The target is a MobA-like NTP transferase domain-containing protein from Chloroflexota, possibly just one domain of it. Its binding site is an exposed β-strand flanked by helices and loops, with hydrophobic side chains set among several aspartates.

Target sequence: MISAILTSAGESSRMGTPKPLLKWPDSVLKRDVTLIEYQVSQLSASSVNQIIVVLGHEADKIISYISDDKVDCVVNNDYKKGKSGSIKTGMKLVNHDSEAILLLAIDQPRSTSLINKVIDSHSWNQPQITSPTYRGKGGHPIIFSSDLKSELLSITEEKKGIRDVIMRNEKNVKRIPIDSDEISLDLNTPNEYNIAYRQRWKNLY

Starting minibinder, 79 residues: SPMTEDEKEDLAEMEERLENADLDSEIYLAMPFKSGAEVYVTGEGFLIWYGIHLLSGDMRTAIFRALFEFMARVDEIRQ

Modelled complex:
């Protein structure tokens, strides 16, 4: 059993629109959806069994776009305290029988195919951490064994969040090469979003 | 999507429970809906939703607004 935590709690002050509500092309529907709808749909179609959506900023506007039967939702009103707080909040909802936790952020859209490649690699030999790489650089999503639950619950921004967990378990990190820079896509700025959005439409046709 | 009659009744019940919440409790609200969805508000301020797909879009919006307004009142009392 695999639980995914999708963090969607941060402010989008640079974007002008809440990141979860940005348009993103859905290749199956051949139209724009919201980024939150896309991310949930890709996770739902993957091998994950539970999707925990962590909301914060403008949760009242975002919640109406979430209707998937695999989703449990939690709102963290302290979202300004950083991503570590959001991950810890999501960890509180992880099913007791989960064997692995997949971490993904709203600004990291990933296809079901990529998500499943990382899951399949993790399931094959069950390392402590499975991390995709592209040209030697790590990316997302990242999968943690449930053995690391207590470490994930102890992260802080001062200790660099999940990076601290990865460094402590360095000898038990399985790095899987992916022949795609999809694992590195982050929608951090309006320029990055606009470039990626236009390229995605071009790539669908 | 519009609220069903069951959802309107559930919303009224939730609002009544919020008005009568024990603010010294670790759980301010535990609300099972007829749809099978569940909402919790903890004394730490977490809003937890199970079975969100069983709720109409209008119900989800109404629930969130009621919970957000409730937590704002709690914050004012605790100042």
């Amino acid at each position: 059993m695999i639980s995914a935590i999708l963090t969607s709690a941060g402010e989008s002050s640079r974007m002008g629109t809440p990141k979860p509500l940005l348009k993103w092309p859905d290749s199956v529907l051949k139209r724009d959806v919201t980024l939150i709808e896309y991310q949930v749909s890709q996770l739902s179609a993957s091998s994950v069994n539970q999707i925990i959506v962590v909301l914060g900023h403008e949760a009242d506007k975002i919640i109406s776009y979430i209707s998937d039967d695999k989703v449990d939702c939690v709102v963290n009103n302290d979202y300004k305290k950083g991503k570590s707080g959001s991950i810890k909040t999501g960890m509180k909802l992880v099913n007791h029988d989960s064997e692995a936790i997949l971490l993904l952020a709203i600004d990291q859209p990933r296809s079901t195919s990529l998500i499943n490649k990382v899951i399949d690699s993790h399931s094959w030999n069950q390392p402590q951490i499975t991390s995709p790489t592209y040209r030697g650089k790590g990316g997302h999503p990242i999968i943690f064994s449930s053995d690391l639950k207590s470490e994930l619950l102890s992260i802080t921004e001062e200790k660099k969040g999940i990076r601290d967990v990865i460094m402590r378990n360095e000898k038990n990190v399985k790095r899987i090469p992916i022949d795609s820079d999809e694992i590195s896509l982050d929608l951090n700025t309006p320029n990055e979003y606009n470039i990626a959005y236009r390229q995605r439409w071009k790539n669908l046709y | 999507s519009p609220m069903t009659e069951d959802e309107k009744e559930d919303l009224a019940e939730m609002e009544e429970r919020l008005e009568n919440a024990d603010l010294d409790s670790e759980i301010y609200l535990a609300m099972p809906f007829k749809s099978g969805a569940e909402v919790y508000v903890t004394g730490e301020g977490f809003l937890i939703w199970y079975g969100i797909h069983l709720l109409s879009g209008d119900m989800r919006t109404a629930i969130f607004r009621a919970l957000f307004e409730f937590m704002a009142r709690v914050d004012e009392i605790r100042q």

The binder lays its third strand alongside the target's strand, forming backbone hydrogen bonds with target C73 and V75. The binder's second helix meets the target helix that carries A59, D60, I63 and S64.

Nothing here is measured in a lab: the structures are predictions, and every effect is computed from them. Each mutant is made from, and compared with, the current lead, which at first is the starting design.

## Mutant 1: H53T and R60L

Binder H53, in a loop, rests against target S67, D68 and D69, while binder R60, in the second helix, hydrogen-bonds to the backbone of target S64 and I66. With threonine and leucine in their places, predicted binding is reduced. The complex cannot be modelled reliably, but leucine's side chain cannot donate hydrogen bonds, which may explain part of the loss.

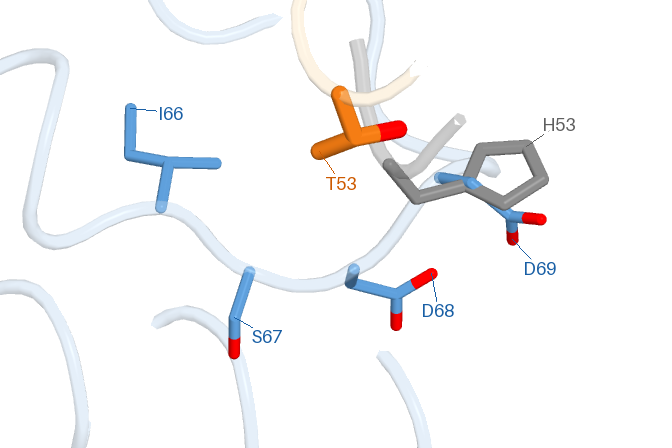
H53T near target I66, S67, D68 and D69, with the old side chain in gray, the new one in orange and target residues in blue. Here and below, any dashes link polar atoms that lie close in one sampled model; the text follows the consensus of the predictions, so the two can differ.

## Mutant 2: I48F and G51M

On the binder's strand, I48 contacts target V74 and L93, and the binder's loop residue G51 only grazes target V71 and D72. Enlarging both reduces predicted binding and leaves the binder's placement uncertain. The ring may crowd its site, or the loop may need glycine's flexibility.

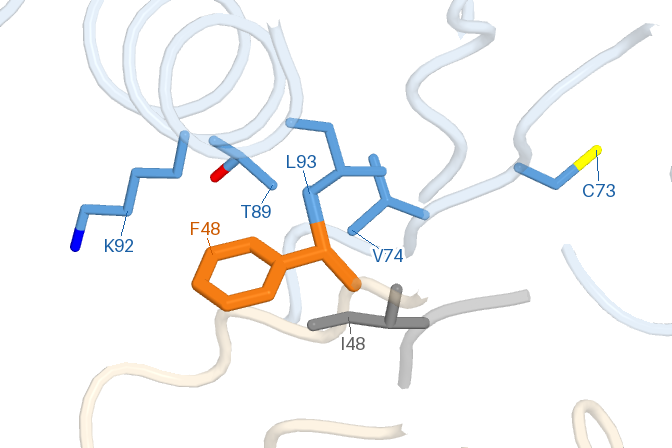
I48F beside target V74, T89, K92 and L93.

## Mutant 3: R60M and F64M

Two binder helix residues become methionine: R60, which bonds to the target backbone, and F64, which covers target A59, D60 and V75. Predicted binding is reduced. No dependable structure emerges, though, as in mutant 1, losing arginine's hydrogen bonds is a plausible cost.

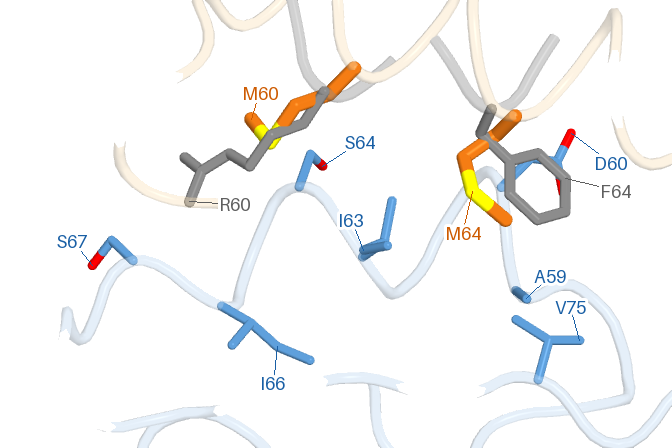
R60M and F64M with target A59, D60, I63, S64, I66 and V75.

## Mutant 4: Y50T and T61S

Binder Y50 lies on the strand against target D72, whereas binder T61, on the helix, has no consistent partner. The two replacements reduce predicted binding, and the new contacts are uncertain. Losing the ring is the likelier cause, although the pair does not isolate it.

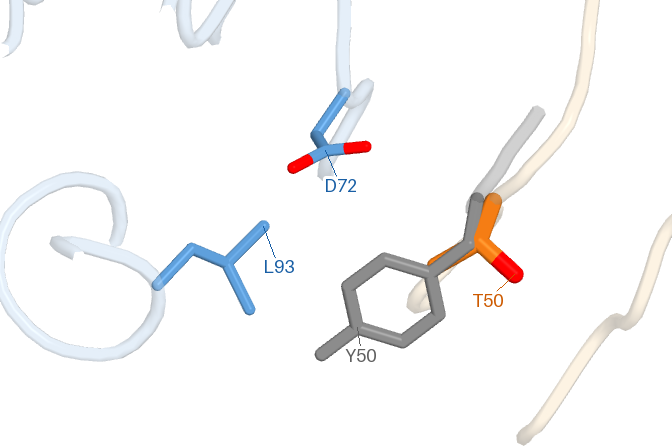
Y50T near target D72 and L93.

## Mutant 5: L47R and Y50S

Binder L47 meets target V75 through both its side chain and a backbone hydrogen bond, and binder Y50 leans on target D72. With arginine and serine here, predicted binding is essentially unchanged, so the current lead stays.

Both new residues merely brush the target, and binder W49 loses its packing against target C73. However, binder R60 and F64 gain contact with target I63, which may offset the looser strand.

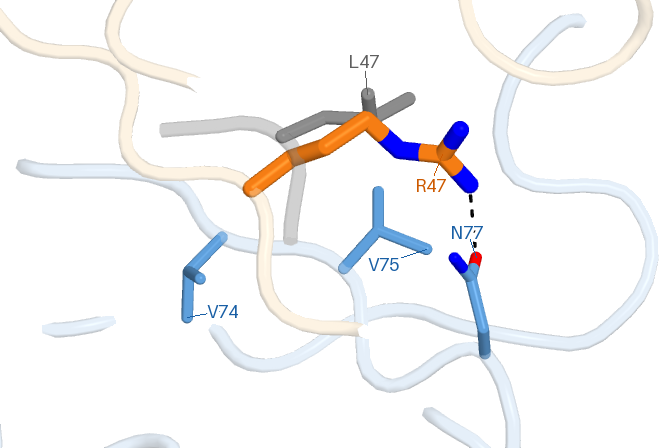
L47R alongside target V74, V75 and N77.

## Mutant 6: L47F and Y50F

The same binder residues, facing target V75 and D72, now both become phenylalanine. Predicted binding is improved, and this mutant becomes the current lead.

Binder F47 keeps the backbone bond and packing with target V75, and binder F50 stays against target D72. Elsewhere, binder R60 settles onto target I63, while binder F46 leaves target K92. The rings may seat the strand more favorably, but such similar contacts do not clearly explain the gain.

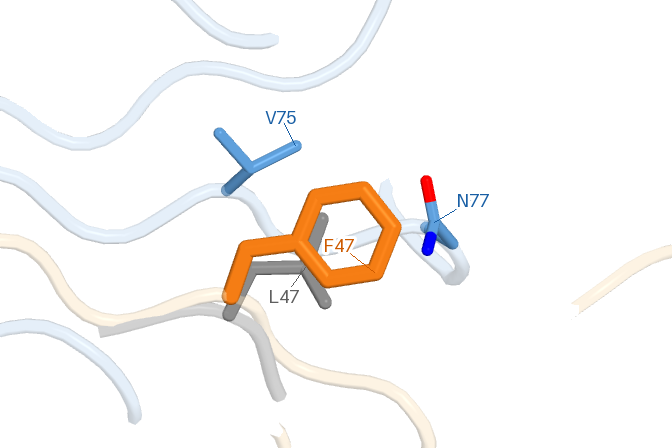
L47F next to target V75 and N77.

## Mutant 7: I52T and F64R

The binder's loop residue I52 nestles among target I63, I66 and V71, and binder F64 covers target A59, D60 and V75. Making both polar greatly reduces predicted binding. Without a trustworthy structure the reason is an inference: both replacements take nonpolar surface away from a largely hydrophobic patch.

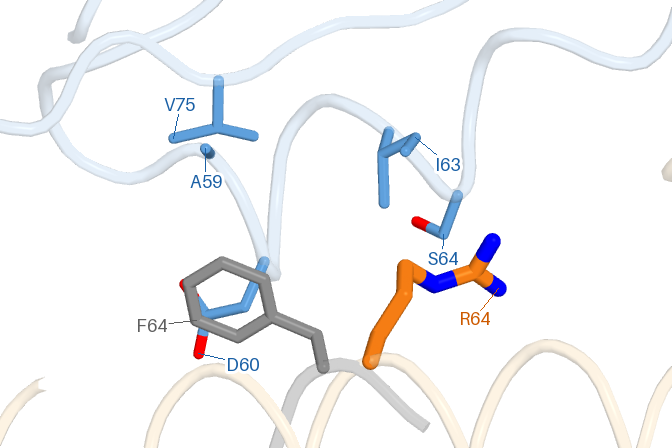
F64R facing target A59, D60, I63 and V75.

## Mutant 8: F47I and F50S

The binder's rings against target V75 and D72 give way to isoleucine and serine. Predicted binding is sharply reduced, and no reliable arrangement is found. Removing both rings may weaken the strand's packing. Serine at binder position 50 is tolerated in mutant 5, so its effect may depend on the residue at 47.

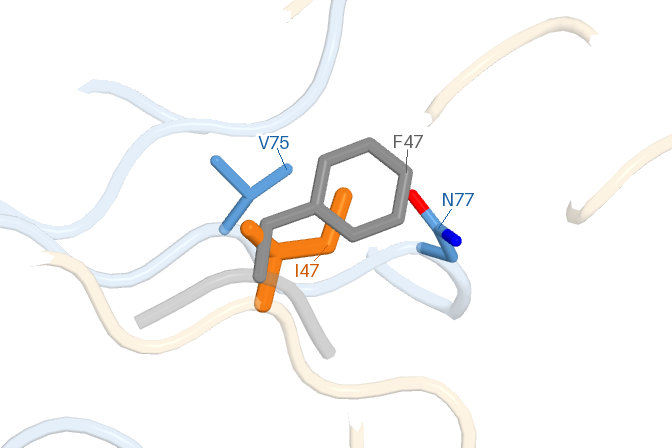
F47I beside target V75 and N77.

## Mutant 9: I48F and F50I

This pair swaps two side chains on the binder's strand, where I48 touches target V74 and L93 and F50 touches target D72. The result is a large reduction in predicted binding, with contacts too uncertain to read. Both mutants containing I48F fare worse, hinting that a ring fits poorly there, though neither tests it alone.

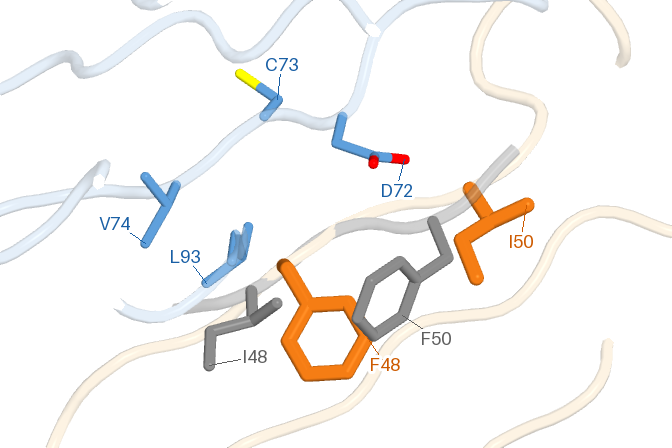
I48F and F50I with target D72, C73, V74 and L93.

## Mutant 10: G45F

Binder G45, at the start of the strand, hydrogen-bonds through its backbone to target N77. Phenylalanine here is enough to reduce predicted binding greatly. The binder can no longer be placed with confidence, perhaps because this position needs glycine's small size or its unusual backbone angles.

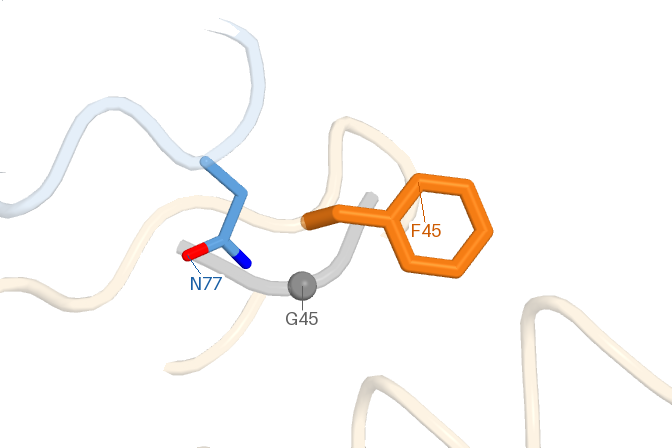
G45F next to target N77.

## Mutant 11: F47I and T61M

Binder F47 sits against target V75, while binder T61 in the current lead just skims target I63 and S64. Predicted binding is reduced by this pair.

Binder I47 retains the backbone bond to target V75 but loses the packing, and binder M61 hardly reaches target D60. Binder I52 also slips away from target I66 and V71. Thinner hydrophobic contact probably accounts for the decline.

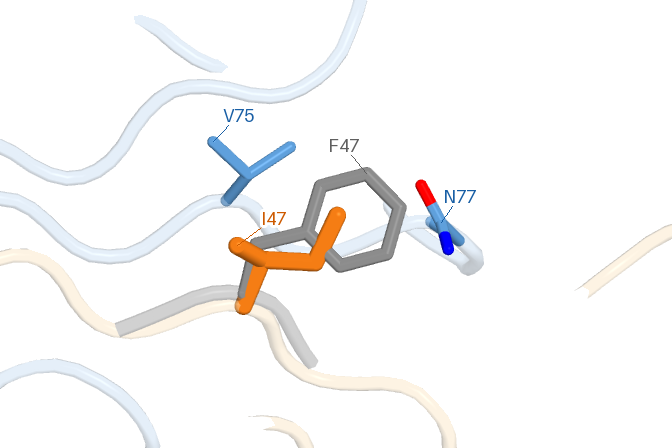
F47I with target V75 and N77.

## Mutant 12: E44D and G45T

In the current lead, binder loop residue E44 lightly touches target K92, and the backbone of binder G45 bonds to target N77. Shortening the first and enlarging the second leaves predicted binding much reduced. There is no dependable structure to inspect, but mutant 10 suggests that losing glycine could suffice.

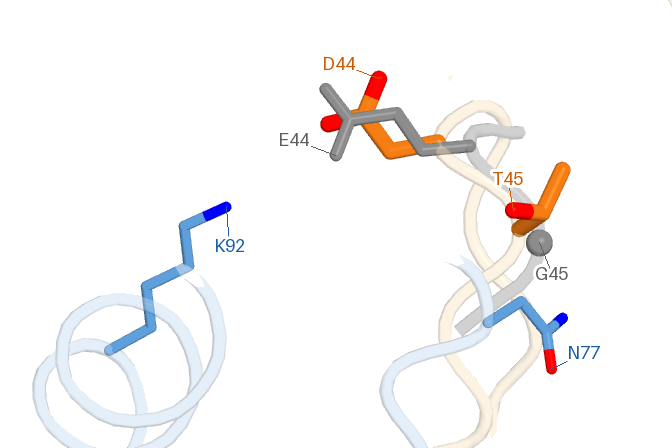
E44D and G45T near target K92 and N77.

## Mutant 13: F46H and F64V

Binder F46, on the strand, now rests on target N76, and binder F64 contacts target A59, D60 and V75. With histidine and valine, predicted binding is greatly improved, and both replacements pass into the current lead.

Binder H46 hydrogen-bonds to target N76 and lies against both it and target T89. Binder V64 contacts target A59, D60 and I63. Target D60 also gains a salt bridge with binder R65 and packing from binder F68. Histidine probably suits its polar neighbors, and compact valine may let the helix settle closer, but neither can be credited alone.

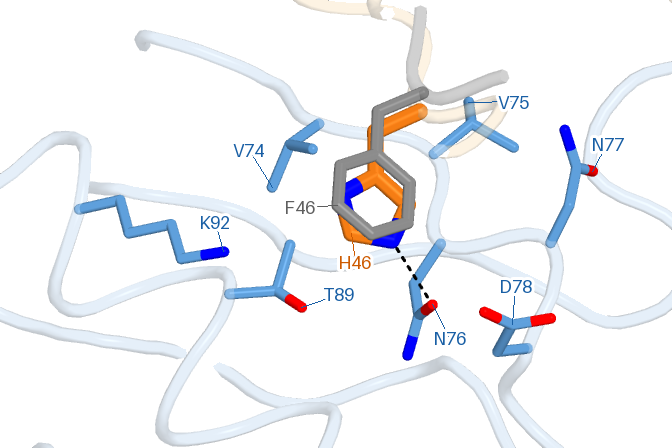
F46H among target N76, N77, T89 and K92.

## Mutant 14: W49I

Binder W49 presses against target I63 and C73 and shares a backbone hydrogen bond with the latter. Isoleucine improves predicted binding and is carried forward.

Binder I49 keeps only the backbone bond. The hydrogen bond from binder H46 to target N76 disappears, as does the contact of binder H53 with target S67. These losses do not explain the gain, although β-branched isoleucine favors strand geometry and may steady the pairing.

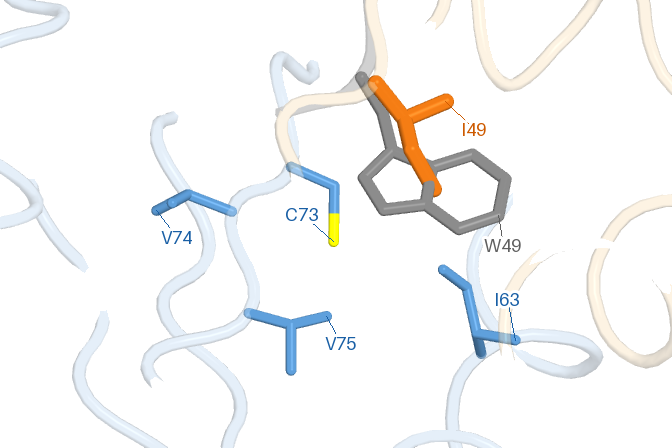
W49I beside target I63, C73, V74 and V75.

## Mutant 15: F50Y and R60K

Binder F50 touches target D72, and binder R60 hydrogen-bonds to the backbone of target I63, S64 and I66. After these replacements, predicted binding is about the same, and the current lead is retained.

Binder Y50 still meets target D72. Binder K60 lies along target I63 and S64, as arginine does, but bonds only to target I66. A ring and a long, positively charged donor seem to preserve what matters.

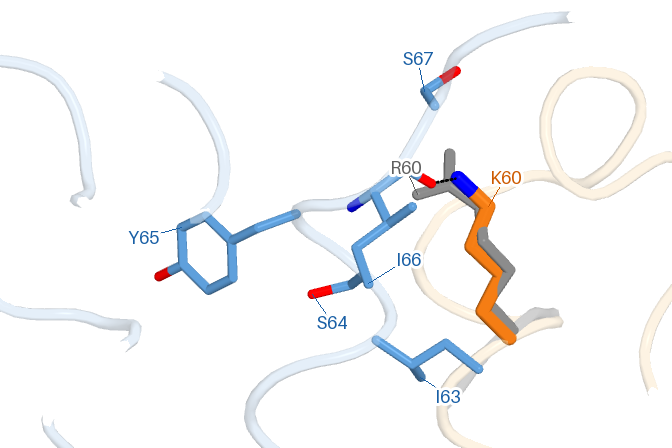
R60K with target I63, S64 and I66.

## Mutant 16: F47Y and F50A

Binder F47 now contacts target V75 and N77, and binder F50 rests on target D72. Tyrosine and alanine together reduce predicted binding.

Binder Y47 keeps those contacts and adds a hydrogen bond to target N77. However, binder A50 scarcely reaches target D72, and binder F68 loses contact with target V75. The lost packing probably outweighs the new bond.

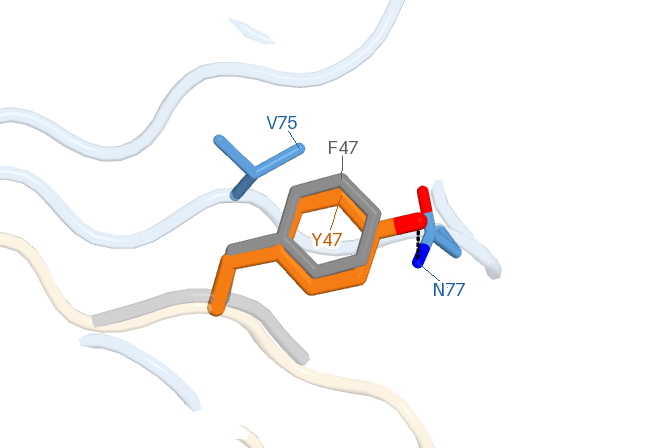
F47Y alongside target V75 and N77.

## What the target wants

The best design overall is mutant 14, which carries F46H, L47F, W49I, Y50F and F64V. Its predicted binding is greatly improved over the start, and its interface is modelled with confidence.

Final sequence: SPMTEDEKEDLAEMEERLENADLDSEIYLAMPFKSGAEVYVTGEGHFIIFGIHLLSGDMRTAIVRALFEFMARVDEIRQ

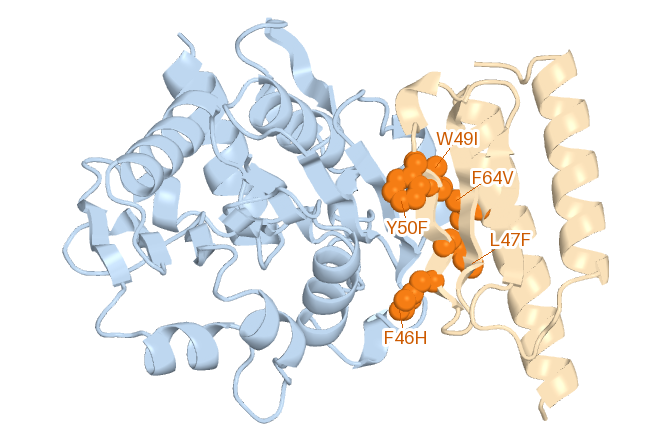
The whole final complex, with the target in pale blue, the binder in pale orange and side chains that differ from the start as orange spheres.

The predictions favor a binder strand whose backbone, at positions 47 and 49, pairs with target V75 and C73. Along that strand they favor glycine at 45, histidine at 46, aromatic rings at 47 and 50, and isoleucine at 48 and 49. In the flanking loops, binder E44 forms a salt bridge with target K92, and binder I52 fills the hydrophobic patch around target I63, I66 and V71.

On the binder's helix, they favor arginine or lysine at 60 to reach the target backbone, and compact, nonpolar valine at 64, with R65 and F68 engaging target D60.

The predictions argue most directly against adding bulk at binder position 45. With less certainty, because the replacements come in pairs, they also disfavor isoleucine at 47, a ring at 48, most small side chains at 50, polar residues at 52 and 64, and nonpolar ones at 60.